# A nanobody against an ABM domain protein, one edit at a time

The starting design was a 123-residue nanobody directed at an ABM domain-containing protein from Dermatophilaceae. Structures and changes in binding all came from computation, and none was measured.

Target sequence: MTSFYAEFTAAAGREDDCARLVADYTQATRAEEGCVVFEPYVERDRPRRYFIYEVYEDDQAFADHVASPHGVQFNEQLGDVIEEDASRLKFLDRPPLND

Starting nanobody: QVQLQESGGGLVQAGGSLRLSCAASERLDVRYFTGWFRQAPGREREFLAQISSLPGLTYYAESVKDRTTISRDNAKNTVYLEMNNLNADDTGIYFCAAGPGVGARKAESYDYWGQGTQVTVSS

In silico complex, binder last:
């Protein structure tokens, strides 16, 4: 499993454009065979601040996702509607639980 | 820690080509996107290209995309930059960098940096 979250902030005045990009990206990404989880959120007290939790079957499934037509399109268009240069990915490991 | 080392710089004739290498001290997995930047004296670092850790995804700066190729050799943990039809404006220090931003174009988005390799284009 390849797990991470992505973070970015919709630019002021571009909230609807950003939401549209995320909605389309969500639909296309969830249709990928290798996508296990794709769950976008916004912060309750900062609704322009996105947090997307993502899980792919393995590193190859993640690479295929990033290189997909919808992945390329999203990442090319995202920079125009967010405050940051690009989304920032933070990769996660599962901590030891209930062993 | 990831350590990056550029090589392949030097003196090149105008109209010629360069091929630079960026060797990583350890395998860069899917967490990292490798970019090339350059810096002329007194200027900010300029984004040239980015490649994913697996083959198939590249991003290029519009100003150089018609004459630039970024590639990788996974067996050698090495990323390459080729640039053709060089001119004096291509003179500068070329840096490789690694960071977690897909298609990131700004130096601040990259966490690890090489020391740079000088390229000087003469007429």
């Amino acid at each position: 499993m390849t797990s991470f979250y992505a973070e970015f902030t919709a630019a002021a005045g571009r909230e609807d454009d950003c939401a549209r990009l995320v909605a389309d990206y969500t639909q296309a990404t969830r249709a990928e065979e290798g996508c296990v989880v794709f769950e976008p959120y916004v912060e309750r007290d900062r609704p322009r601040r996105y947090f997307i939790y993502e899980v792919y079957e393995d590193d190859q499934a993640f690479a295929d996702h990033v290189a997909s037509p919808h992945g390329v399109q999203f990442n090319e268009q995202l920079g125009d509607v967010i405050e940051e240069d690009a989304s920032r990915l933070k990769f996660l490991d599962r901590p030891p639980l209930n062993d | 820690q990831v350590q990056l080392q550029e090589s392949g710089g030097g003196l090149v004739q105008a109209g010629g080509s360069l091929r630079l290498s960026c060797a990583a001290s350890e395998r860069l997995d899917v967490r990292y996107f490798t970019g090339w930047f350059r810096q002329a004296p007194g200027r900010e670092r300029e984004f040239l290209a980015q490649i994913s850790s697996l083959p198939g995804l590249t991003y290029y700066a519009e100003s150089v995309k018609d004459r630039t190729t970024i590639s990788r050799d996974n067996a050698k943990n090495t990323v390459y930059l080729e640039m053709n039809n060089l001119n004096a404006d291509d003179t500068g220090i070329y840096f490789c960098a690694a960071g977690p931003g897909v298609g990131a174009r700004k130096a601040e988005s990259y966490d690890y940096w090489g020391q740079g390799t000088q390229v000087t284009v003469s007429s």

Residues are numbered sequentially along each chain, not by an antibody scheme. The nanobody's CDR1 and CDR2 lay mostly on a helical face of the target: V30 against D59 and F62, F33 against V66, L54 against A63, and L57 against V66 and A67. Its R31 reached the target's strand residue F91.

CDR3 supplied the polar contacts. The backbone of the nanobody's R105 and K106 hydrogen-bonded to the target's loop residue D85, as did S109, while D111 formed a salt bridge with the target's R88. The nanobody's P100 also rested on R88, and V102 on the target's helical N75.

Each mutant carried one edit to the nanobody and was compared with the baseline, the best design up to that point.

## CDR3 along the target's loop and strand

R105->H was predicted to bind much more weakly. The arginine had hydrogen-bonded through its backbone to the target's D85, and the mutant could not be placed on the target with confidence. Histidine has the same backbone atoms, so that bond alone does not explain the loss. Arginine's charge may have mattered near the acidic loop, or its side chain may have supported CDR3.

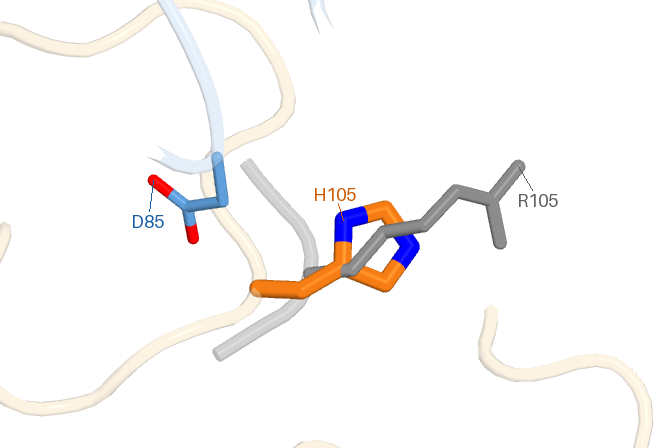
R105->H beside the target's D85, with the old side chain in gray, the new one in orange and target residues in blue. Dashes in these pictures mark polar contacts in a single prediction; the text counts only contacts that most of the models share.

G101->L underperformed badly in silico. The CDR3 glycine had only grazed the target's A86 and S87, and leucine left no reliable binding pose. A glycine with few contacts can look like room to grow, but this one probably lay too close to the target for a bulky side chain.

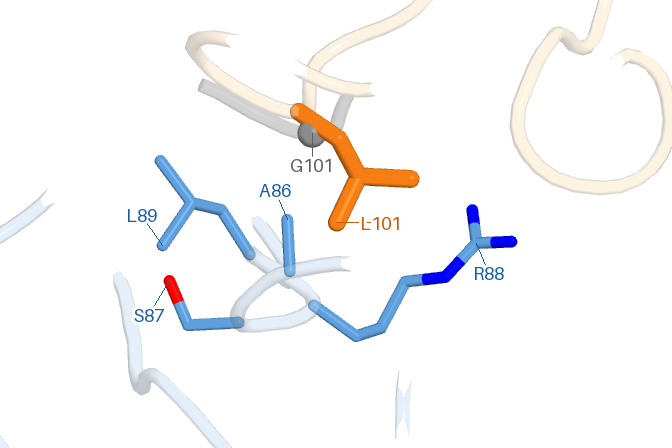
G101->L with the target's A86, S87, R88 and L89.

G101->D was predicted to be strongly deleterious. The light touch on the target's A86 and S87 again gave way to an uncertain pose. Aspartate is smaller than leucine but still branched, and confining its charge in a tight space would be costly. The starting design remained the baseline.

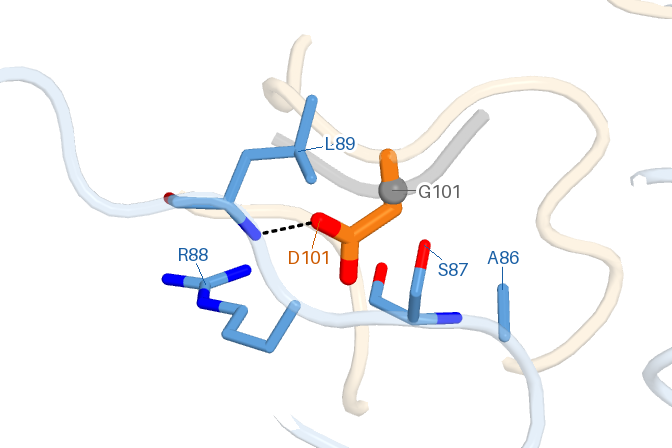
G101->D with the target's A86, S87, R88 and L89.

P100->N was predicted to be neutral. Proline had leaned on the target's R88. Asparagine kept that contact, added packing on L89 and hydrogen-bonded to the L89 backbone, partly through its own backbone. The nanobody's V102 also reached L89. These gains may have been offset by the loss of proline's rigidity, and the edit was not kept.

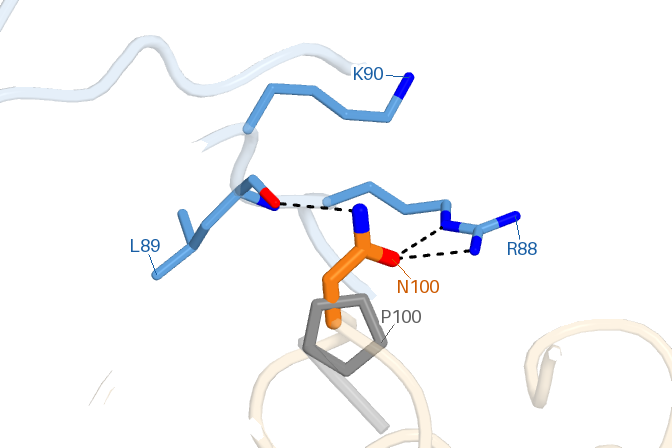
P100->N with the target's R88, L89 and K90.

## CDR2 and CDR3 across the helices and strand

L57->V was predicted to bind more tightly. Valine covered the same target residues as leucine had, V66 and A67, while V102 in CDR3 gained a contact with the target's L89. A shorter, less flexible side chain may have suited this small hydrophobic patch and let the nanobody settle differently.

This mutant became the baseline. In its model, the nanobody's P100 also shared a backbone hydrogen bond with the target's L89, and its Y59 lay against the target's E76.

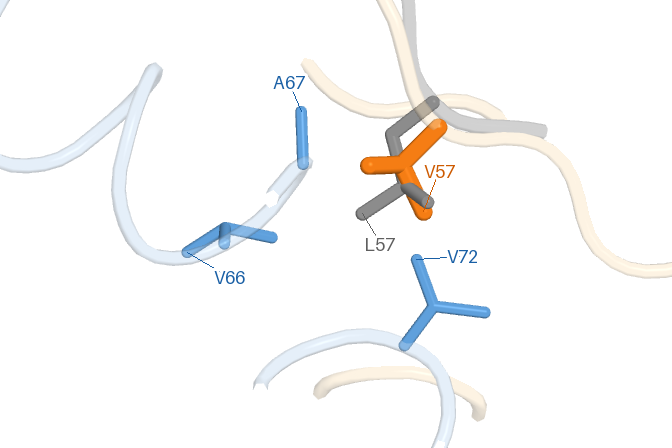
L57->V with the target's V66, A67 and V72.

P55->R fell far below the baseline in silico. This CDR2 proline had made no consistent contact with the target, yet replacing it left the pose unresolved. Proline restricts the backbone, so it may have been shaping the loop that presented L54 and V57. A long, charged side chain may also have been hard to accommodate.

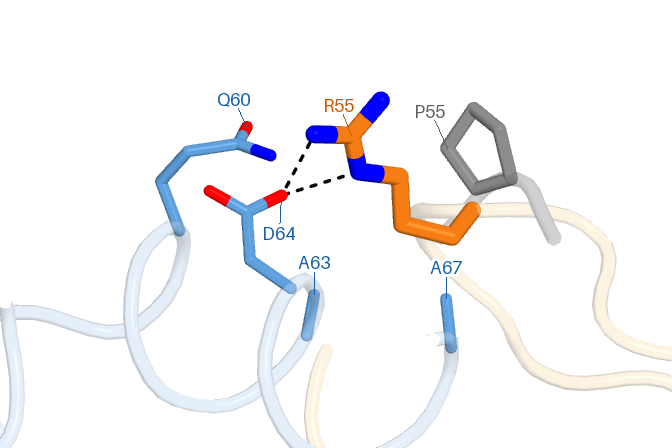
P55->R with the target's Q60, A63, D64 and A67.

P100->V left predicted binding about the same. Valine touched the target's F91, giving up proline's packing on R88 and its backbone bond with L89. Elsewhere, the nanobody's P55 met the target's A63 and A67, and V102 moved from L89 to V66. The nanobody's F33 left V66, and its Y59 left E76. The gains and losses apparently balanced, and proline stayed.

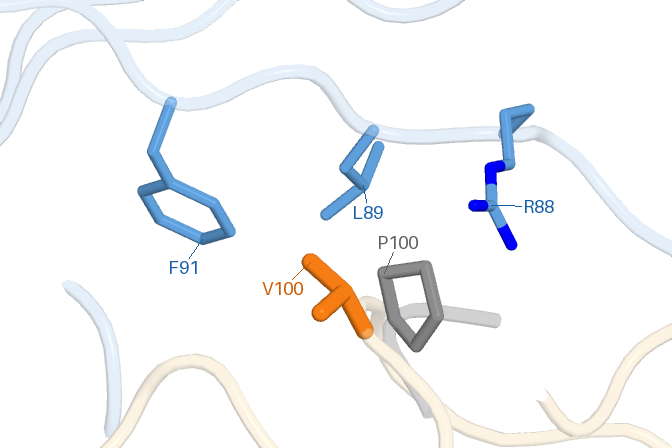
P100->V with the target's R88, L89 and F91.

G103->L made no real difference in silico. Where the CDR3 glycine had just brushed the target's A86, leucine lay against the helical residues N75 and E76, and the nanobody's Y59 lost its own contact with E76. There was room for a side chain, but a hydrocarbon probably had little to offer these polar partners. The edit was dropped.

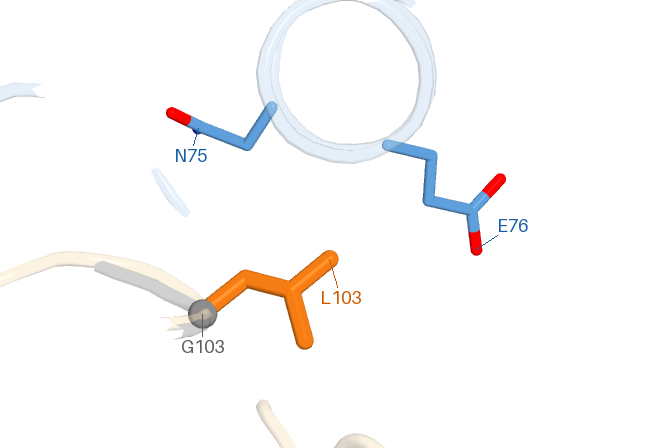
G103->L with the target's N75 and E76.

P55->K was predicted to weaken binding greatly. Unlike proline, lysine engaged the target, lying along A63, D64 and A67 and forming a salt bridge with D64. The nanobody's R31 also replaced V30 against the target's F62. The added contacts do not account for the outcome. As with arginine, losing proline's hold on the loop or inserting a long cation may have cost more than an exposed salt bridge could repay.

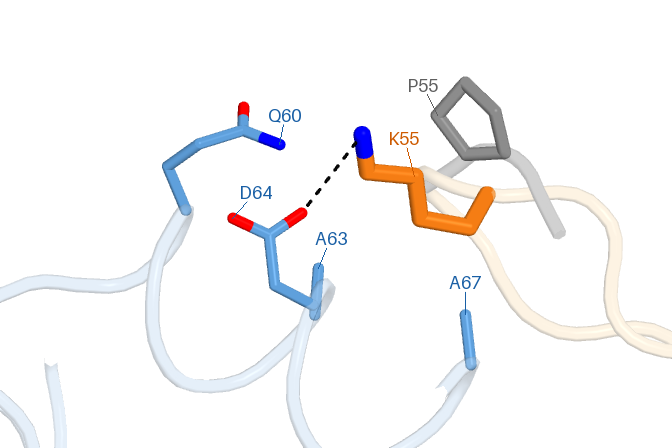
P55->K with the target's Q60, A63, D64 and A67.

V102->Y underperformed the baseline in silico. Valine had sat between the target's N75 and L89, whereas tyrosine kept N75 and exchanged L89 for V66. The ring may have been too large for the space between helix and strand. The baseline still carried L57->V alone.

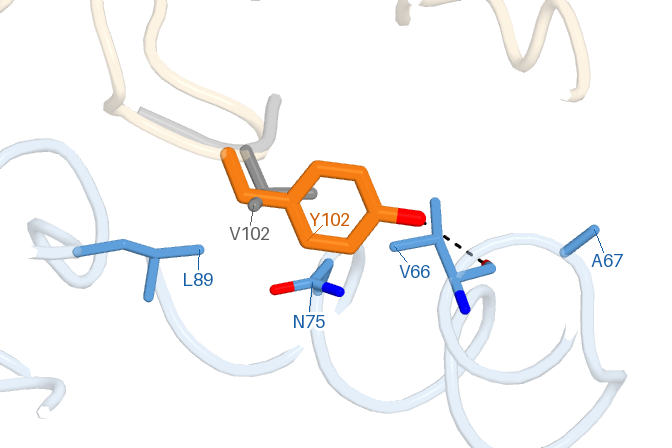
V102->Y with the target's V66, A67, N75 and L89.

## The edge from the target's D85 to F91

G101->S was predicted to bind much more tightly. Glycine had hardly met the target's S87, but serine hydrogen-bonded to its backbone. The nanobody's L54 also gained the target's D59, while V102 let go of L89. A small, uncharged hydroxyl seemed able to reach a polar partner in a space that had not tolerated leucine or aspartate. The edit joined L57->V in the new baseline.

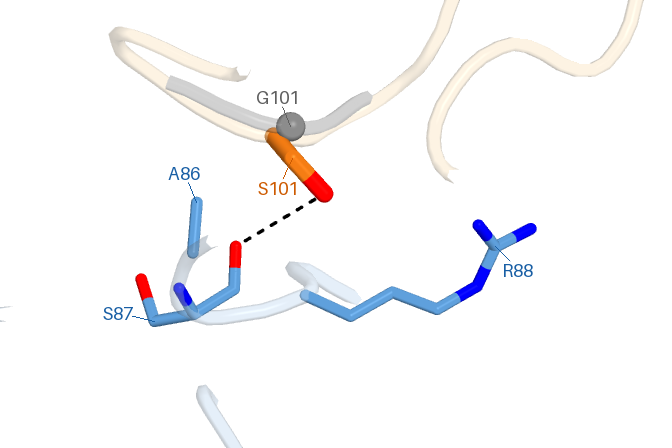
G101->S with the target's A86, S87 and R88.

P100->W was predicted to be highly deleterious. Tryptophan preserved the backbone bond with the target's L89 but packed against F91 instead of R88. In CDR2, V57 gained the target's A67 and L54 lost D59. Valine had made a similar switch to F91 without penalty, so the bulk of the indole was the likelier problem.

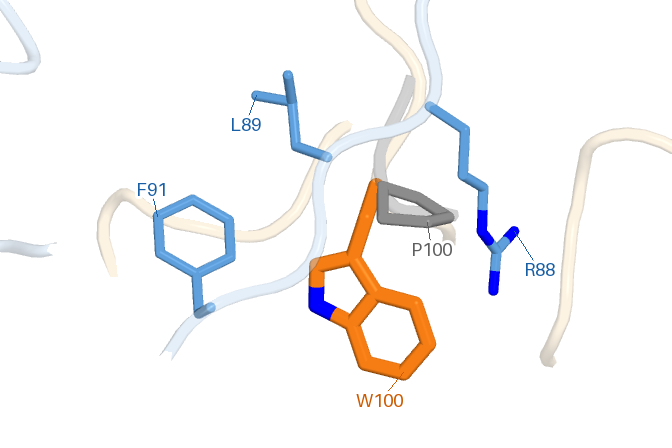
P100->W with the target's R88, L89 and F91.

For R31->F in CDR1, the prediction was weaker binding. Arginine had rested on the target's F91. Phenylalanine touched both F91 and F62, but the nanobody's F33 lost the contact it had with F62 in this baseline. The new ring may simply have competed with an existing one, while giving up a charge that could suit this acidic target.

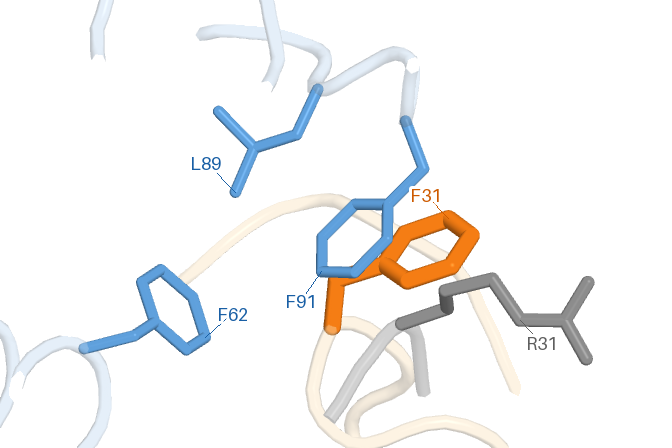
R31->F with the target's F62, L89 and F91.

D111->P was predicted to be deleterious. The salt bridge from this CDR3 aspartate to the target's R88 disappeared, and proline found no lasting partner. The nanobody's P100 also lost R88, though V57 gained the target's A67. The aspartate may have both paired with the arginine and held it in place for P100.

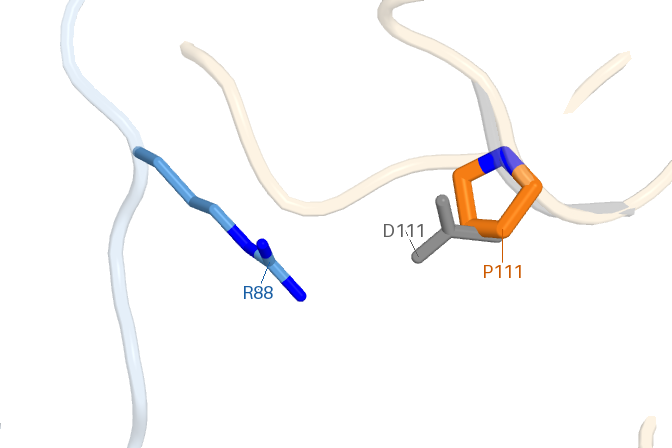
D111->P with the target's R88.

S109->P was predicted to bind more weakly. Serine had hydrogen-bonded to the target's D85, whereas proline only skimmed D85 and R88. Proline has neither a hydroxyl nor a backbone NH to offer a carboxylate, which plausibly explains the loss, and it may also have strained this part of CDR3.

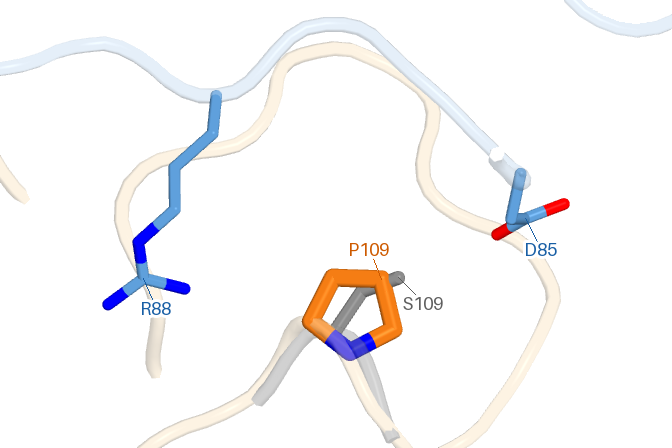
S109->P with the target's D85 and R88.

S101->T underperformed in silico. Threonine retained serine's hydrogen bond to the backbone of the target's S87, and the nanobody's S109 gained a backbone hydrogen bond to R88, but F33 came away from the target's F62. The extra methyl group may have been enough to crowd the site, consistent with the results for leucine and aspartate. Serine stayed.

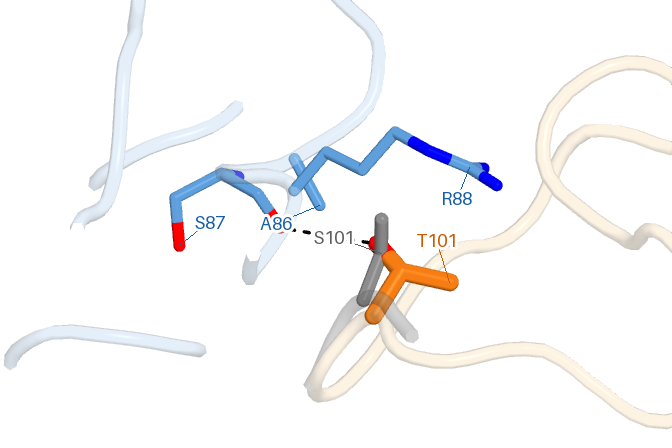
S101->T with the target's A86, S87 and R88.

D111->E was predicted to weaken binding. Glutamate still formed the salt bridge with the target's R88, while the nanobody's F33 lost the target's V66. Charge alone was evidently not enough. The longer, more flexible side chain may have made the pairing less favorable or shifted the nanobody, and the baseline kept its aspartate.

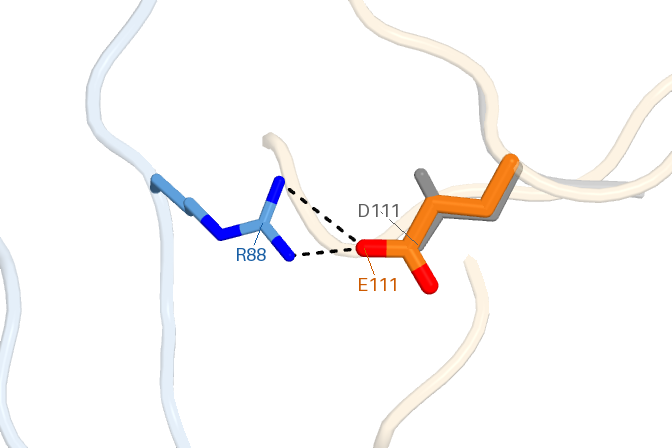
D111->E with the target's R88.

## CDR3 beside the target's N75 and R88

G103->N outperformed the baseline in silico. Glycine had no persistent target contact in this background, whereas asparagine packed against the target's N75 and hydrogen-bonded to its backbone. Leucine had also reached N75, on an earlier baseline and without benefit, which suggests that the polar amide made the difference. The edit was carried forward with L57->V and G101->S.

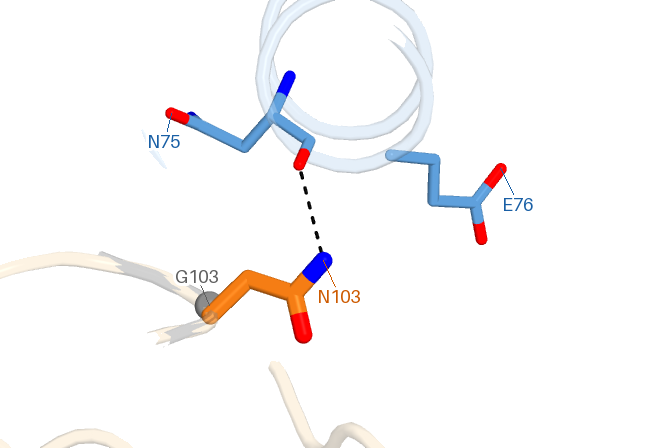
G103->N with the target's N75 and E76.

P100->W, tested on this new baseline, was predicted to bind far more weakly. Tryptophan retained both proline's packing on the target's R88 and its backbone bond with L89, and it added F91. The contacts therefore offered no explanation. With the same penalty in two backgrounds, and none for asparagine or valine, excess size remained the simplest inference.

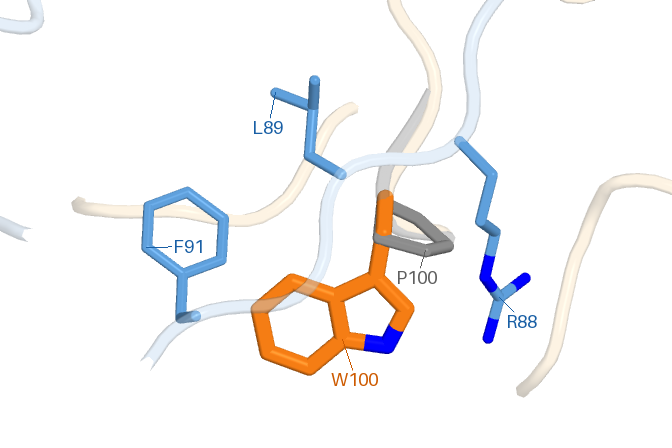
P100->W in the nanobody carrying N103, with the target's R88, L89 and F91.

## The interface as a whole

The best design combined L57->V, G101->S and G103->N. It had a confidently modelled interface and was predicted to bind much more tightly than the starting nanobody.

Final nanobody: QVQLQESGGGLVQAGGSLRLSCAASERLDVRYFTGWFRQAPGREREFLAQISSLPGVTYYAESVKDRTTISRDNAKNTVYLEMNNLNADDTGIYFCAAGPSVNARKAESYDYWGQGTQVTVSS

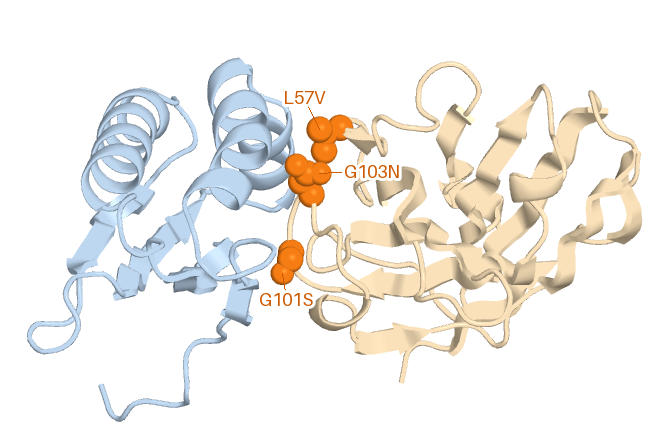
The whole final complex, with the target in pale blue, the nanobody in pale orange and the side chains that differ from the start as orange spheres.

Along the target's loop and strand, the predictions favored precisely sized polar groups in CDR3. The largest gain came from serine at nanobody position 101, bonded to the backbone of the target's S87, where even threonine did less well. The target's D85 was held by the backbone of the nanobody's R105 and K106 and by S109, and its R88 paired better with aspartate than with glutamate at position 111. Position 100 accepted proline, asparagine or valine beside the strand.

On the helices, the predictions favored compact side chains: valine at nanobody position 57 against the target's V66 and A67, and valine at 102 and asparagine at 103 against its N75. The nanobody's V30, F33, L54 and Y59 completed this face without being varied, and R31 covered the target's F91.

The predictions disfavored larger rings at nanobody positions 31, 100 and 102, anything bigger than serine at 101, histidine at 105, proline at 109 or 111, and long basic residues in place of P55. Extra contacts alone were a poor guide. The favored binder kept its CDR2 proline and CDR3 anchors, and it replaced two glycines with small, uncharged side chains that hydrogen-bonded to the target's backbone.